# Minibinder design against a Faecalibacterium four-helix bundle protein

An arginine stands out from one helix of this four-helix bundle protein from Faecalibacterium, pairing a positive charge with a long hydrocarbon stem beside exposed valines and an isoleucine. The starting minibinder, 91 residues long, covers this site mainly with its helices 3 and 4.

Target sequence: MREDKLAERSMEFAVQIIELTKTLRMRKEFIMANQIGRSGTSIGANIREAHYAQSRDDFVSKLEIALKEANETDYWLELLFRTGYLPDQQFRQLRAQCVELRVLLIASCRTAKQKPHS

Starting binder: MKKLLKELEKFYEENKKNMSEESKKRYLEIKAVLEKLVKVKKKDFKKYKDDFYEVLGKALDFFEENGMEDPQVEAAVEALKEIRKLEKELQ

Predicted structure:
Amino acid sequence: MREDKLAERSMEFAVQIIELTKTLRMRKEFIMANQIGRSGTSIGANIREAHYAQSRDDFVSKLEIALKEANETDYWLELLFRTGYLPDQQFRQLRAQCVELRVLLIASCRTAKQKPHS
Amino acid sequence: MKKLLKELEKFYEENKKNMSEESKKRYLEIKAVLEKLVKVKKKDFKKYKDDFYEVLGKALDFFEENGMEDPQVEAAVEALKEIRKLEKELQ
């Protein structure tokens, strides 16, 4: 059975995002904590929904949603960094994970589309 | 990373006519970083690891904004594989 790196990586990322939101809330930053908490955990949620897809189009649709959530998460990470809520080392580590998810999602969507009906 | 740089340059030349000035500025910034990173020796990878991921992300942003097609996706996947391979070798 082929390894599902998307599911594994997205869960690892979601756990770290949740830990980040706990820290942000302790610093009374609630707006970005809520936003990144939703977007960062939605990546893995949509990847799991793609696992249960009943068609290729549905599968691609769920992965495309996950990709949009990953792109949004990248924005919140940068905003948190630029506003001083996220230290450089943690920002760079989380961004690296987010970039990996983005590349994997883009590639999975491409693979699912690589043989158009004709 | 060399394939990503070559693909970035090719993509820019093919699409620059329709790019905003802001996108052209971003291209130059991404290119400069990639040119530096392709020269990084394997022994120094750990020091620059996060920079490799960052420039890959910025290249993706640039491609997505300006009409990304299969060649750019292929270059990004290859770059990710190279970064992951180097990370594994340094564990």

All structures and outcomes here are computed predictions, with no experimental check. Each design is made from the best one so far, called the template, and compared with it. Substitutions always refer to the binder.

## The hydrophobic patch around target V103

The first design combines L80F and R84W on helix 4. Binder L80 rests against target E100, V103 and L104, while binder R84 forms a salt bridge with E100 and lies near the like-charged target R9. The predicted interface after these substitutions is plausibly much less stable. No reliable binding pose emerges. Two aromatic rings may crowd the surface, and the salt bridge is forfeited, but their separate costs are unknown.

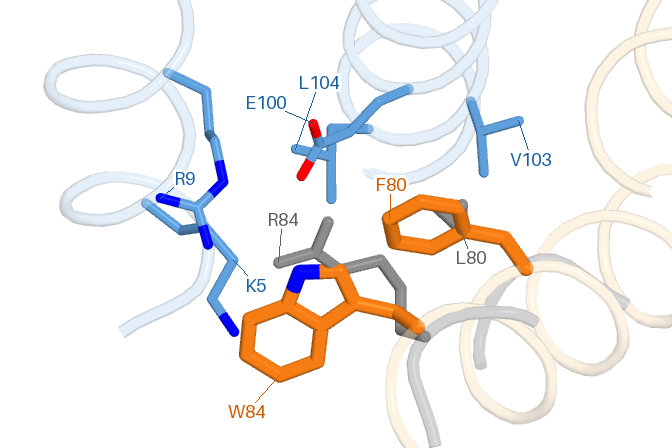
L80F and R84W beside target K5, R9, E100, V103 and L104, with old side chains in gray, new ones in orange and target residues in blue. Each close-up shows one of several predicted models, with close polar atoms joined by dashes; a bond that most other predictions lack is treated as absent in the text.

Next come L56Q and E64Y on helix 3. Binder L56 touches target V99 and V103, and binder E64 pairs with target R102. In the model, the substitutions render the binder far less sticky toward the target, and its placement becomes uncertain. Putting an amide against the valines and removing a partner for the arginine could each contribute.

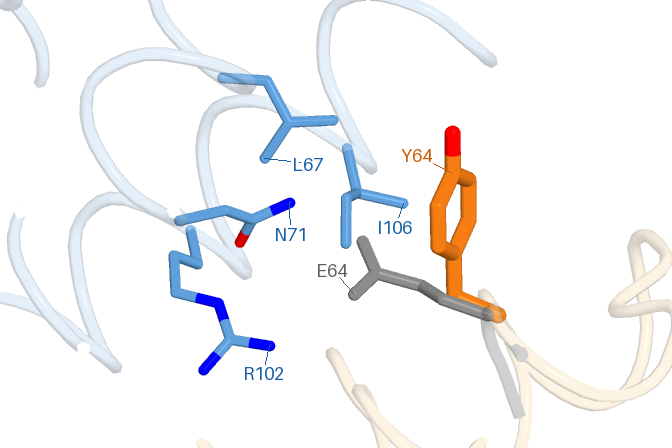
E64Y, with the variant laid onto the earlier design's pose, near target L67, N71, R102 and I106.

L60W replaces a helix 3 leucine that nestles against target R102, V103 and I106. With this substitution on the binder, predicted binding is sharply down against the template. Again the model settles on no dependable arrangement. Tryptophan is hydrophobic too, so the likely problem is fitting a broad, rigid ring where a leucine sat.

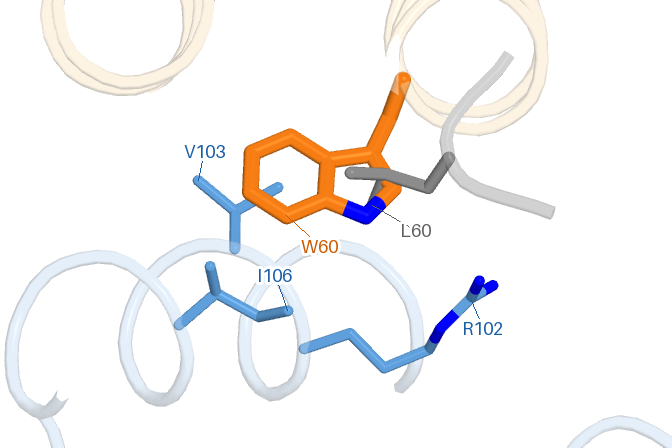
L60W beside target R102, V103 and I106.

Another design pairs L60Y, at the same leucine, with D50E, where the helix 3 aspartate leans on target R92. Together they lower predicted affinity. Binder E50 still touches R92, while Y60 keeps R102 and I106 but lets go of V103. A poor fit for aromatic rings at position 60 would agree with the tryptophan result, although D50E may share the cost.

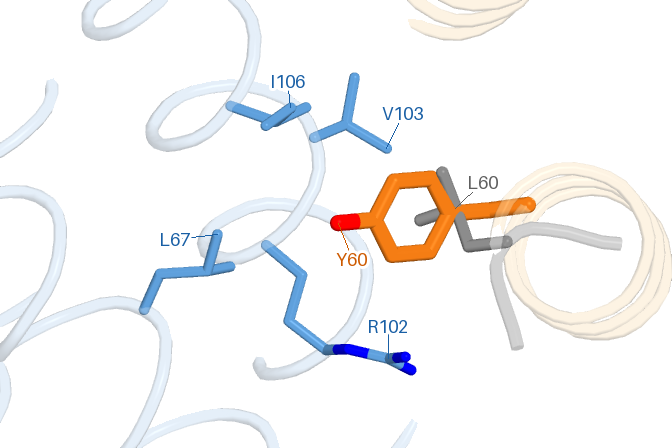
L60Y among target L67, R102, V103 and I106.

V73Y enlarges a helix 4 valine that sits against target I106, A107 and R110. The binder bearing it is predicted to underperform the template by a wide margin. Y73 touches I106 and R110 and adds a hydrogen bond to the latter, but A107 is lost, as is the contact between binder L60 and target R102. The compact valine probably lets the helices approach closely, which a new hydrogen bond cannot make up for.

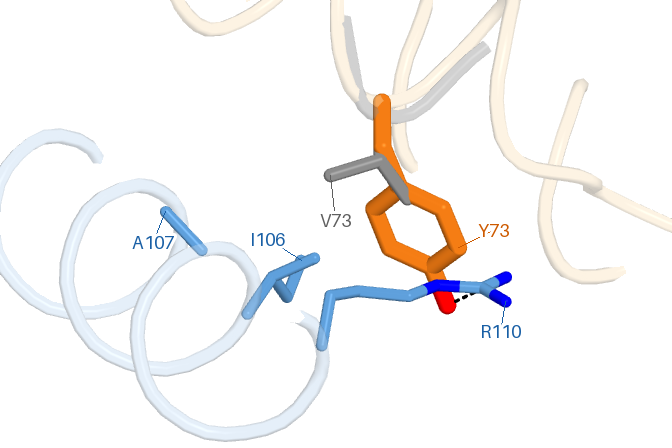
V73Y next to target I106, A107 and R110.

D51E lengthens the binder aspartate that forms a salt bridge with target R92, and L80D replaces the leucine on target E100, V103 and L104. With both, affinity is predicted to fall steeply. The complex has no trustworthy pose. A carboxylate facing hydrophobic residues and the acidic E100 is the more obvious chemical mismatch, though this design does not isolate it.

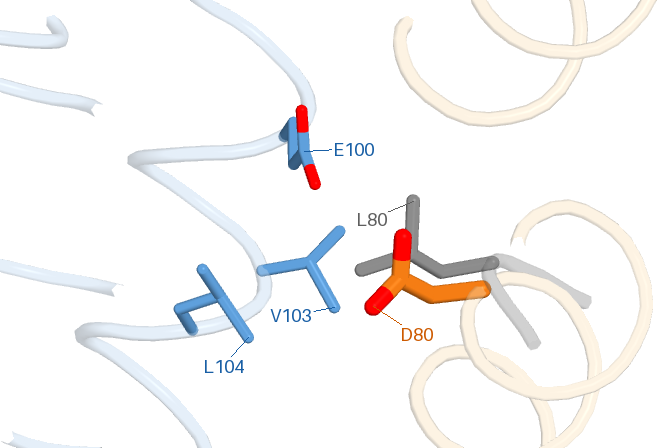
L80D facing target E100, V103 and L104.

## The charged flank around target R102

The next design carries E29K and D61T. Binder E29, on helix 2, has no consistent contact with the target, while binder D61, on helix 3, forms a salt bridge with target R102. The modelled interface is plausibly more stable, and this design becomes the template. T61 hydrogen bonds to R102, and K29 stays out of contact. With binder E64 already pairing with that arginine, a neutral partner may suffice. Both substitutions also make the binder less negative, and the contacts do not reveal which one helps.

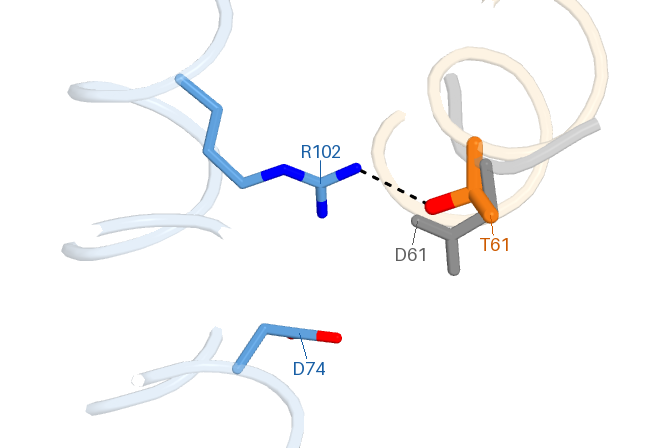
D61T near target D74 and R102.

G57R adds a side chain on helix 3, where the glycine only grazes target V99 and R102. It comes with E74D, which shortens the binder glutamate paired with target R110. In the model, these render the binder stickier toward the target, and both are carried forward.

R57 forms a salt bridge with the target's D74 and lies along target R95 and V99, despite the nearby positive charges of R95 and R102. The binder's own D74 makes no lasting contact. The packing also shifts: binder A76 gains target V103, binder L60 loses it, and binder L56 leaves both V99 and V103. The arginine's reach to a new acidic partner is an attractive explanation, but the two substitutions are not tested apart.

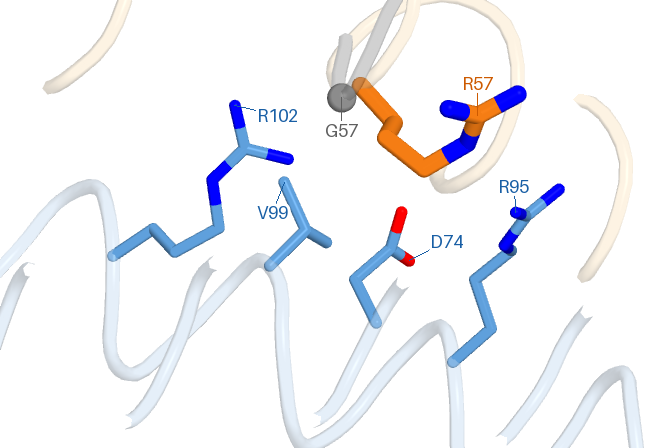
G57R among target D74, R95, V99 and R102.

E64K reverses the charge of the binder glutamate paired with target R102, while L80M replaces the leucine on target E100, V103 and L104. With these on the binder, predicted binding is far below the template's. K64 merely brushes target N71. M80 keeps the leucine's partners, though binder A76 loses V103. The missing salt bridge is a likely cost, especially now that position 61 is neutral, but the more flexible methionine may matter too.

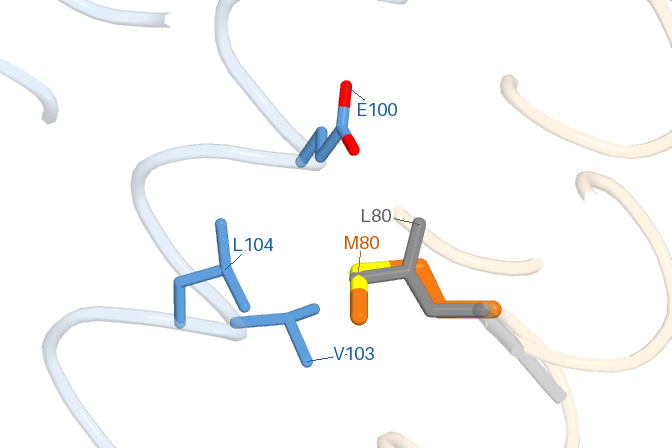
L80M against target E100, V103 and L104.

## The edge at target R92 and the helix 4 contacts

D50Y replaces the helix 3 aspartate whose only partner is target R92. This substitution raises predicted affinity, and the design becomes the template. Y50 spreads over target Q89, R92, Q93 and A96, and binder D51 regains its salt bridge with R92. This edge of the site apparently has room for a ring, which can cover the alanine and the hydrocarbon portions of the polar side chains. As the only substitution, D50Y accounts for the gain.

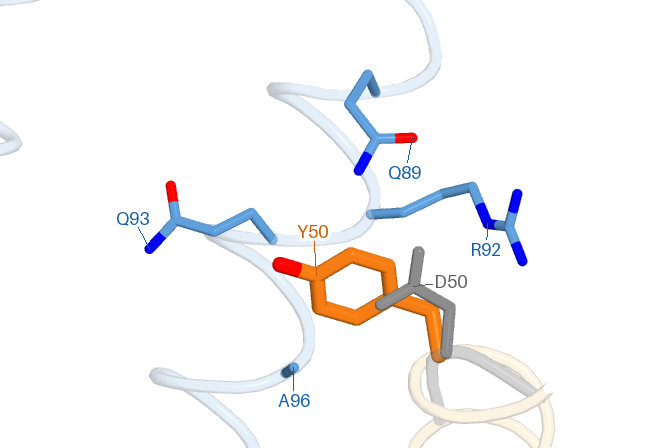
D50Y beside target Q89, R92, Q93 and A96.

Y50D takes that tyrosine off target Q89, R92, Q93 and A96, and L80V shortens the leucine on target E100, V103 and L104. The binder bearing both is predicted to underperform the template badly. D50 touches only R92, and V80 no longer reaches L104. Binder R57 loses its salt bridge to target D74 and binder T61 its hydrogen bond to R102, although binder Y53 and R84 pick up target V99 and R9, respectively. Undoing the tyrosine probably explains part of the drop, and the shorter valine may add to it.

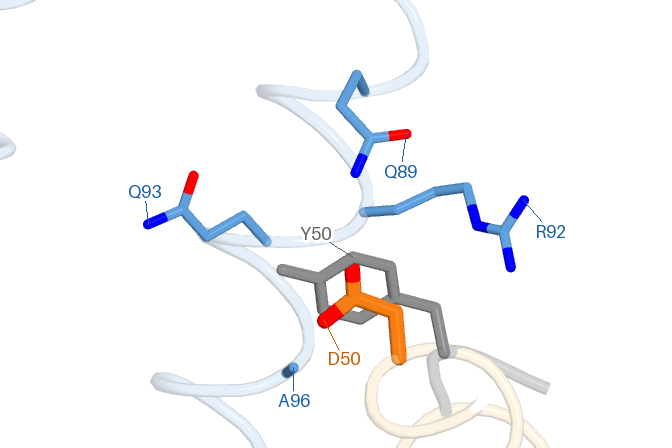
Y50D near target Q89, R92, Q93 and A96.

R57Q neutralizes the arginine that pairs with target D74 and lies on R95 and V99. It is combined with V73Y, at the valine touching target I106, A107 and R110. With these substitutions, computed affinity decreases greatly. Q57 stays on R95 and V99 and hydrogen bonds to target D74, while Y73 again misses A107. Binder Y53 gains target V99, and binder A76 loses V103. V73Y is very costly alone in an earlier template, so it could explain much of this result.

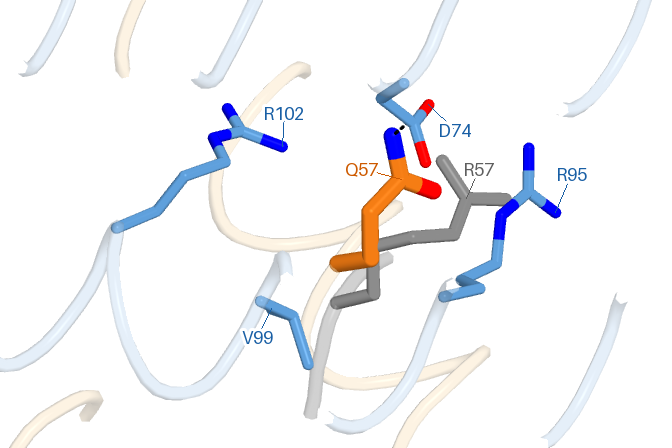
R57Q among target D74, R95, V99 and R102.

Y50Q replaces the ring covering target Q89, R92, Q93 and A96, and R84P replaces the arginine paired with target E100. The predicted interface after these substitutions is plausibly less stable. Q50 retains only R92, and P84 has no persistent target contact. Lost coverage, the lost salt bridge and proline's tendency to disrupt a helix are all possible causes.

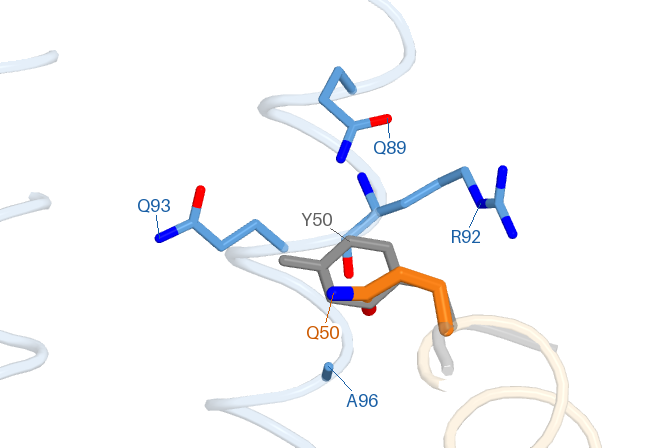
Y50Q beside target Q89, R92, Q93 and A96.

D74A changes a binder aspartate with no regular target partner, and L80F changes the leucine on target E100, V103 and L104. In the model, they render the binder much less sticky toward the target. A74 also stays clear of the target. F80 keeps E100 and V103 but misses L104, and binder A76 loses V103. Since the contact changes cluster around position 80, a poorly seated ring is the likelier cause, though an indirect effect of D74A remains possible.

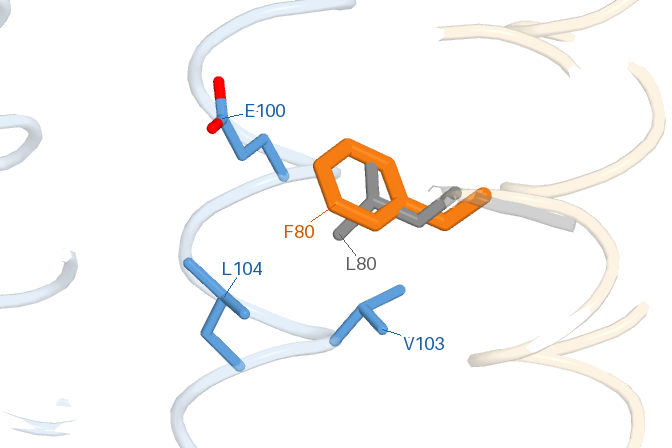
L80F next to target E100, V103 and L104.

## The surface between target D74 and V99

Y50S removes the ring from target Q89, R92, Q93 and A96, while R57Y replaces the arginine on target D74, R95 and V99. With this pair on the binder, predicted binding is down against the template. S50 offers just a hydrogen bond to R92. Y57 touches all of the arginine's packing and salt bridge partners, and hydrogen bonds to target D74 and R95. Either the reduced coverage at position 50 or the missing charge at 57 could be responsible.

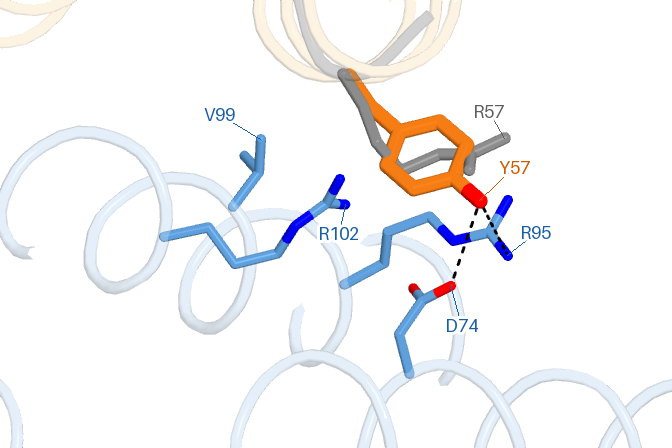
R57Y among target D74, R95, V99 and R102.

R57Q, again at the arginine paired with target D74, now comes with D70N. Binder D70, on helix 4, begins paired with target R110 but in this template hydrogen bonds to target Q114. The combination lowers predicted affinity. Q57 hydrogen bonds to target D74 and touches V99, but loses R95, while N70 only skims R110 and Q114. Both substitutions swap a charge for an amide, and both may weaken their polar contacts.

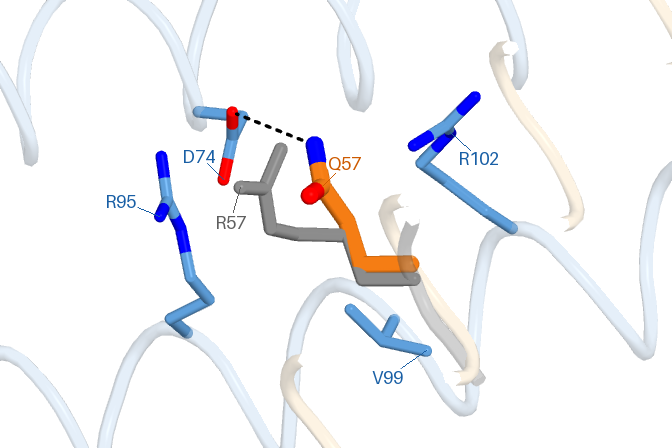
R57Q near target D74, R95, V99 and R102.

R57Y is also made alone, replacing the arginine that bridges to target D74 and rests on R95 and V99. The binder bearing it is predicted to underperform the template. Y57 hydrogen bonds to target D74 and R95 and lies against both, as well as V99 and R102. Despite this broad contact and the relief of like-charge proximity, the salt bridge seems to be worth more, a reading that also fits the glutamine designs.

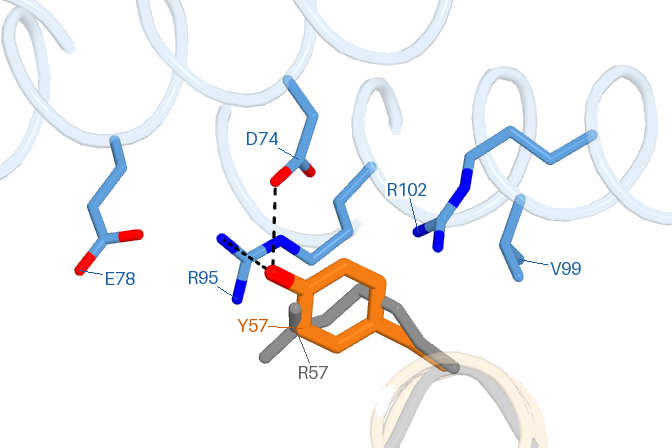
R57Y with target D74, E78, R95, V99 and R102.

## The whole interface

The best design is the template established by D50Y. It carries E29K, D50Y, G57R, D61T and E74D, has a confidently modelled interface, and is predicted to bind far better than the starting binder.

Final binder: MKKLLKELEKFYEENKKNMSEESKKRYLKIKAVLEKLVKVKKKDFKKYKYDFYEVLRKALTFFEENGMEDPQVDAAVEALKEIRKLEKELQ

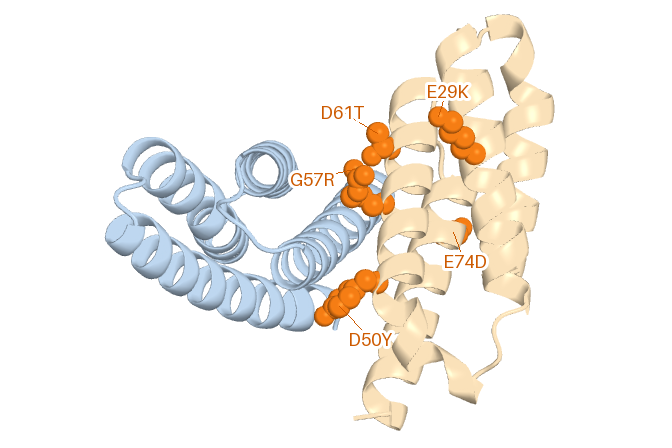
The whole final complex, with the target in pale blue, the binder in pale orange and side chains that differ from the start as orange spheres.

On the target's hydrophobic patch of V103, L104, I106 and A107, the predictions favor aliphatic binder residues of modest size: L60, V73 and L80, accompanied by A76 and M68. Tryptophan at 60 and tyrosine at 73 are each very costly alone. Every design that replaces L80 is also predicted to bind much worse, although each carries a second substitution.

At the edge formed by target Q89, R92, Q93 and A96, the predictions favor tyrosine at binder position 50, with Y53 alongside on A96. At position 57 they favor arginine, which both covers target V99 and reaches target D74.

The remaining polar contacts pair binder D51 with target R92, E54 with R95, T61 and E64 with R102, D70 with Q114, and R84 with E100. Not every salt bridge is needed, since those from positions 61 and 74 disappear in improved designs. Overall, the predictions favor retaining the charges at 57, 64 and 84, keeping aromatic or charged side chains out of positions 60, 73 and 80, and placing a ring at the edge of the site.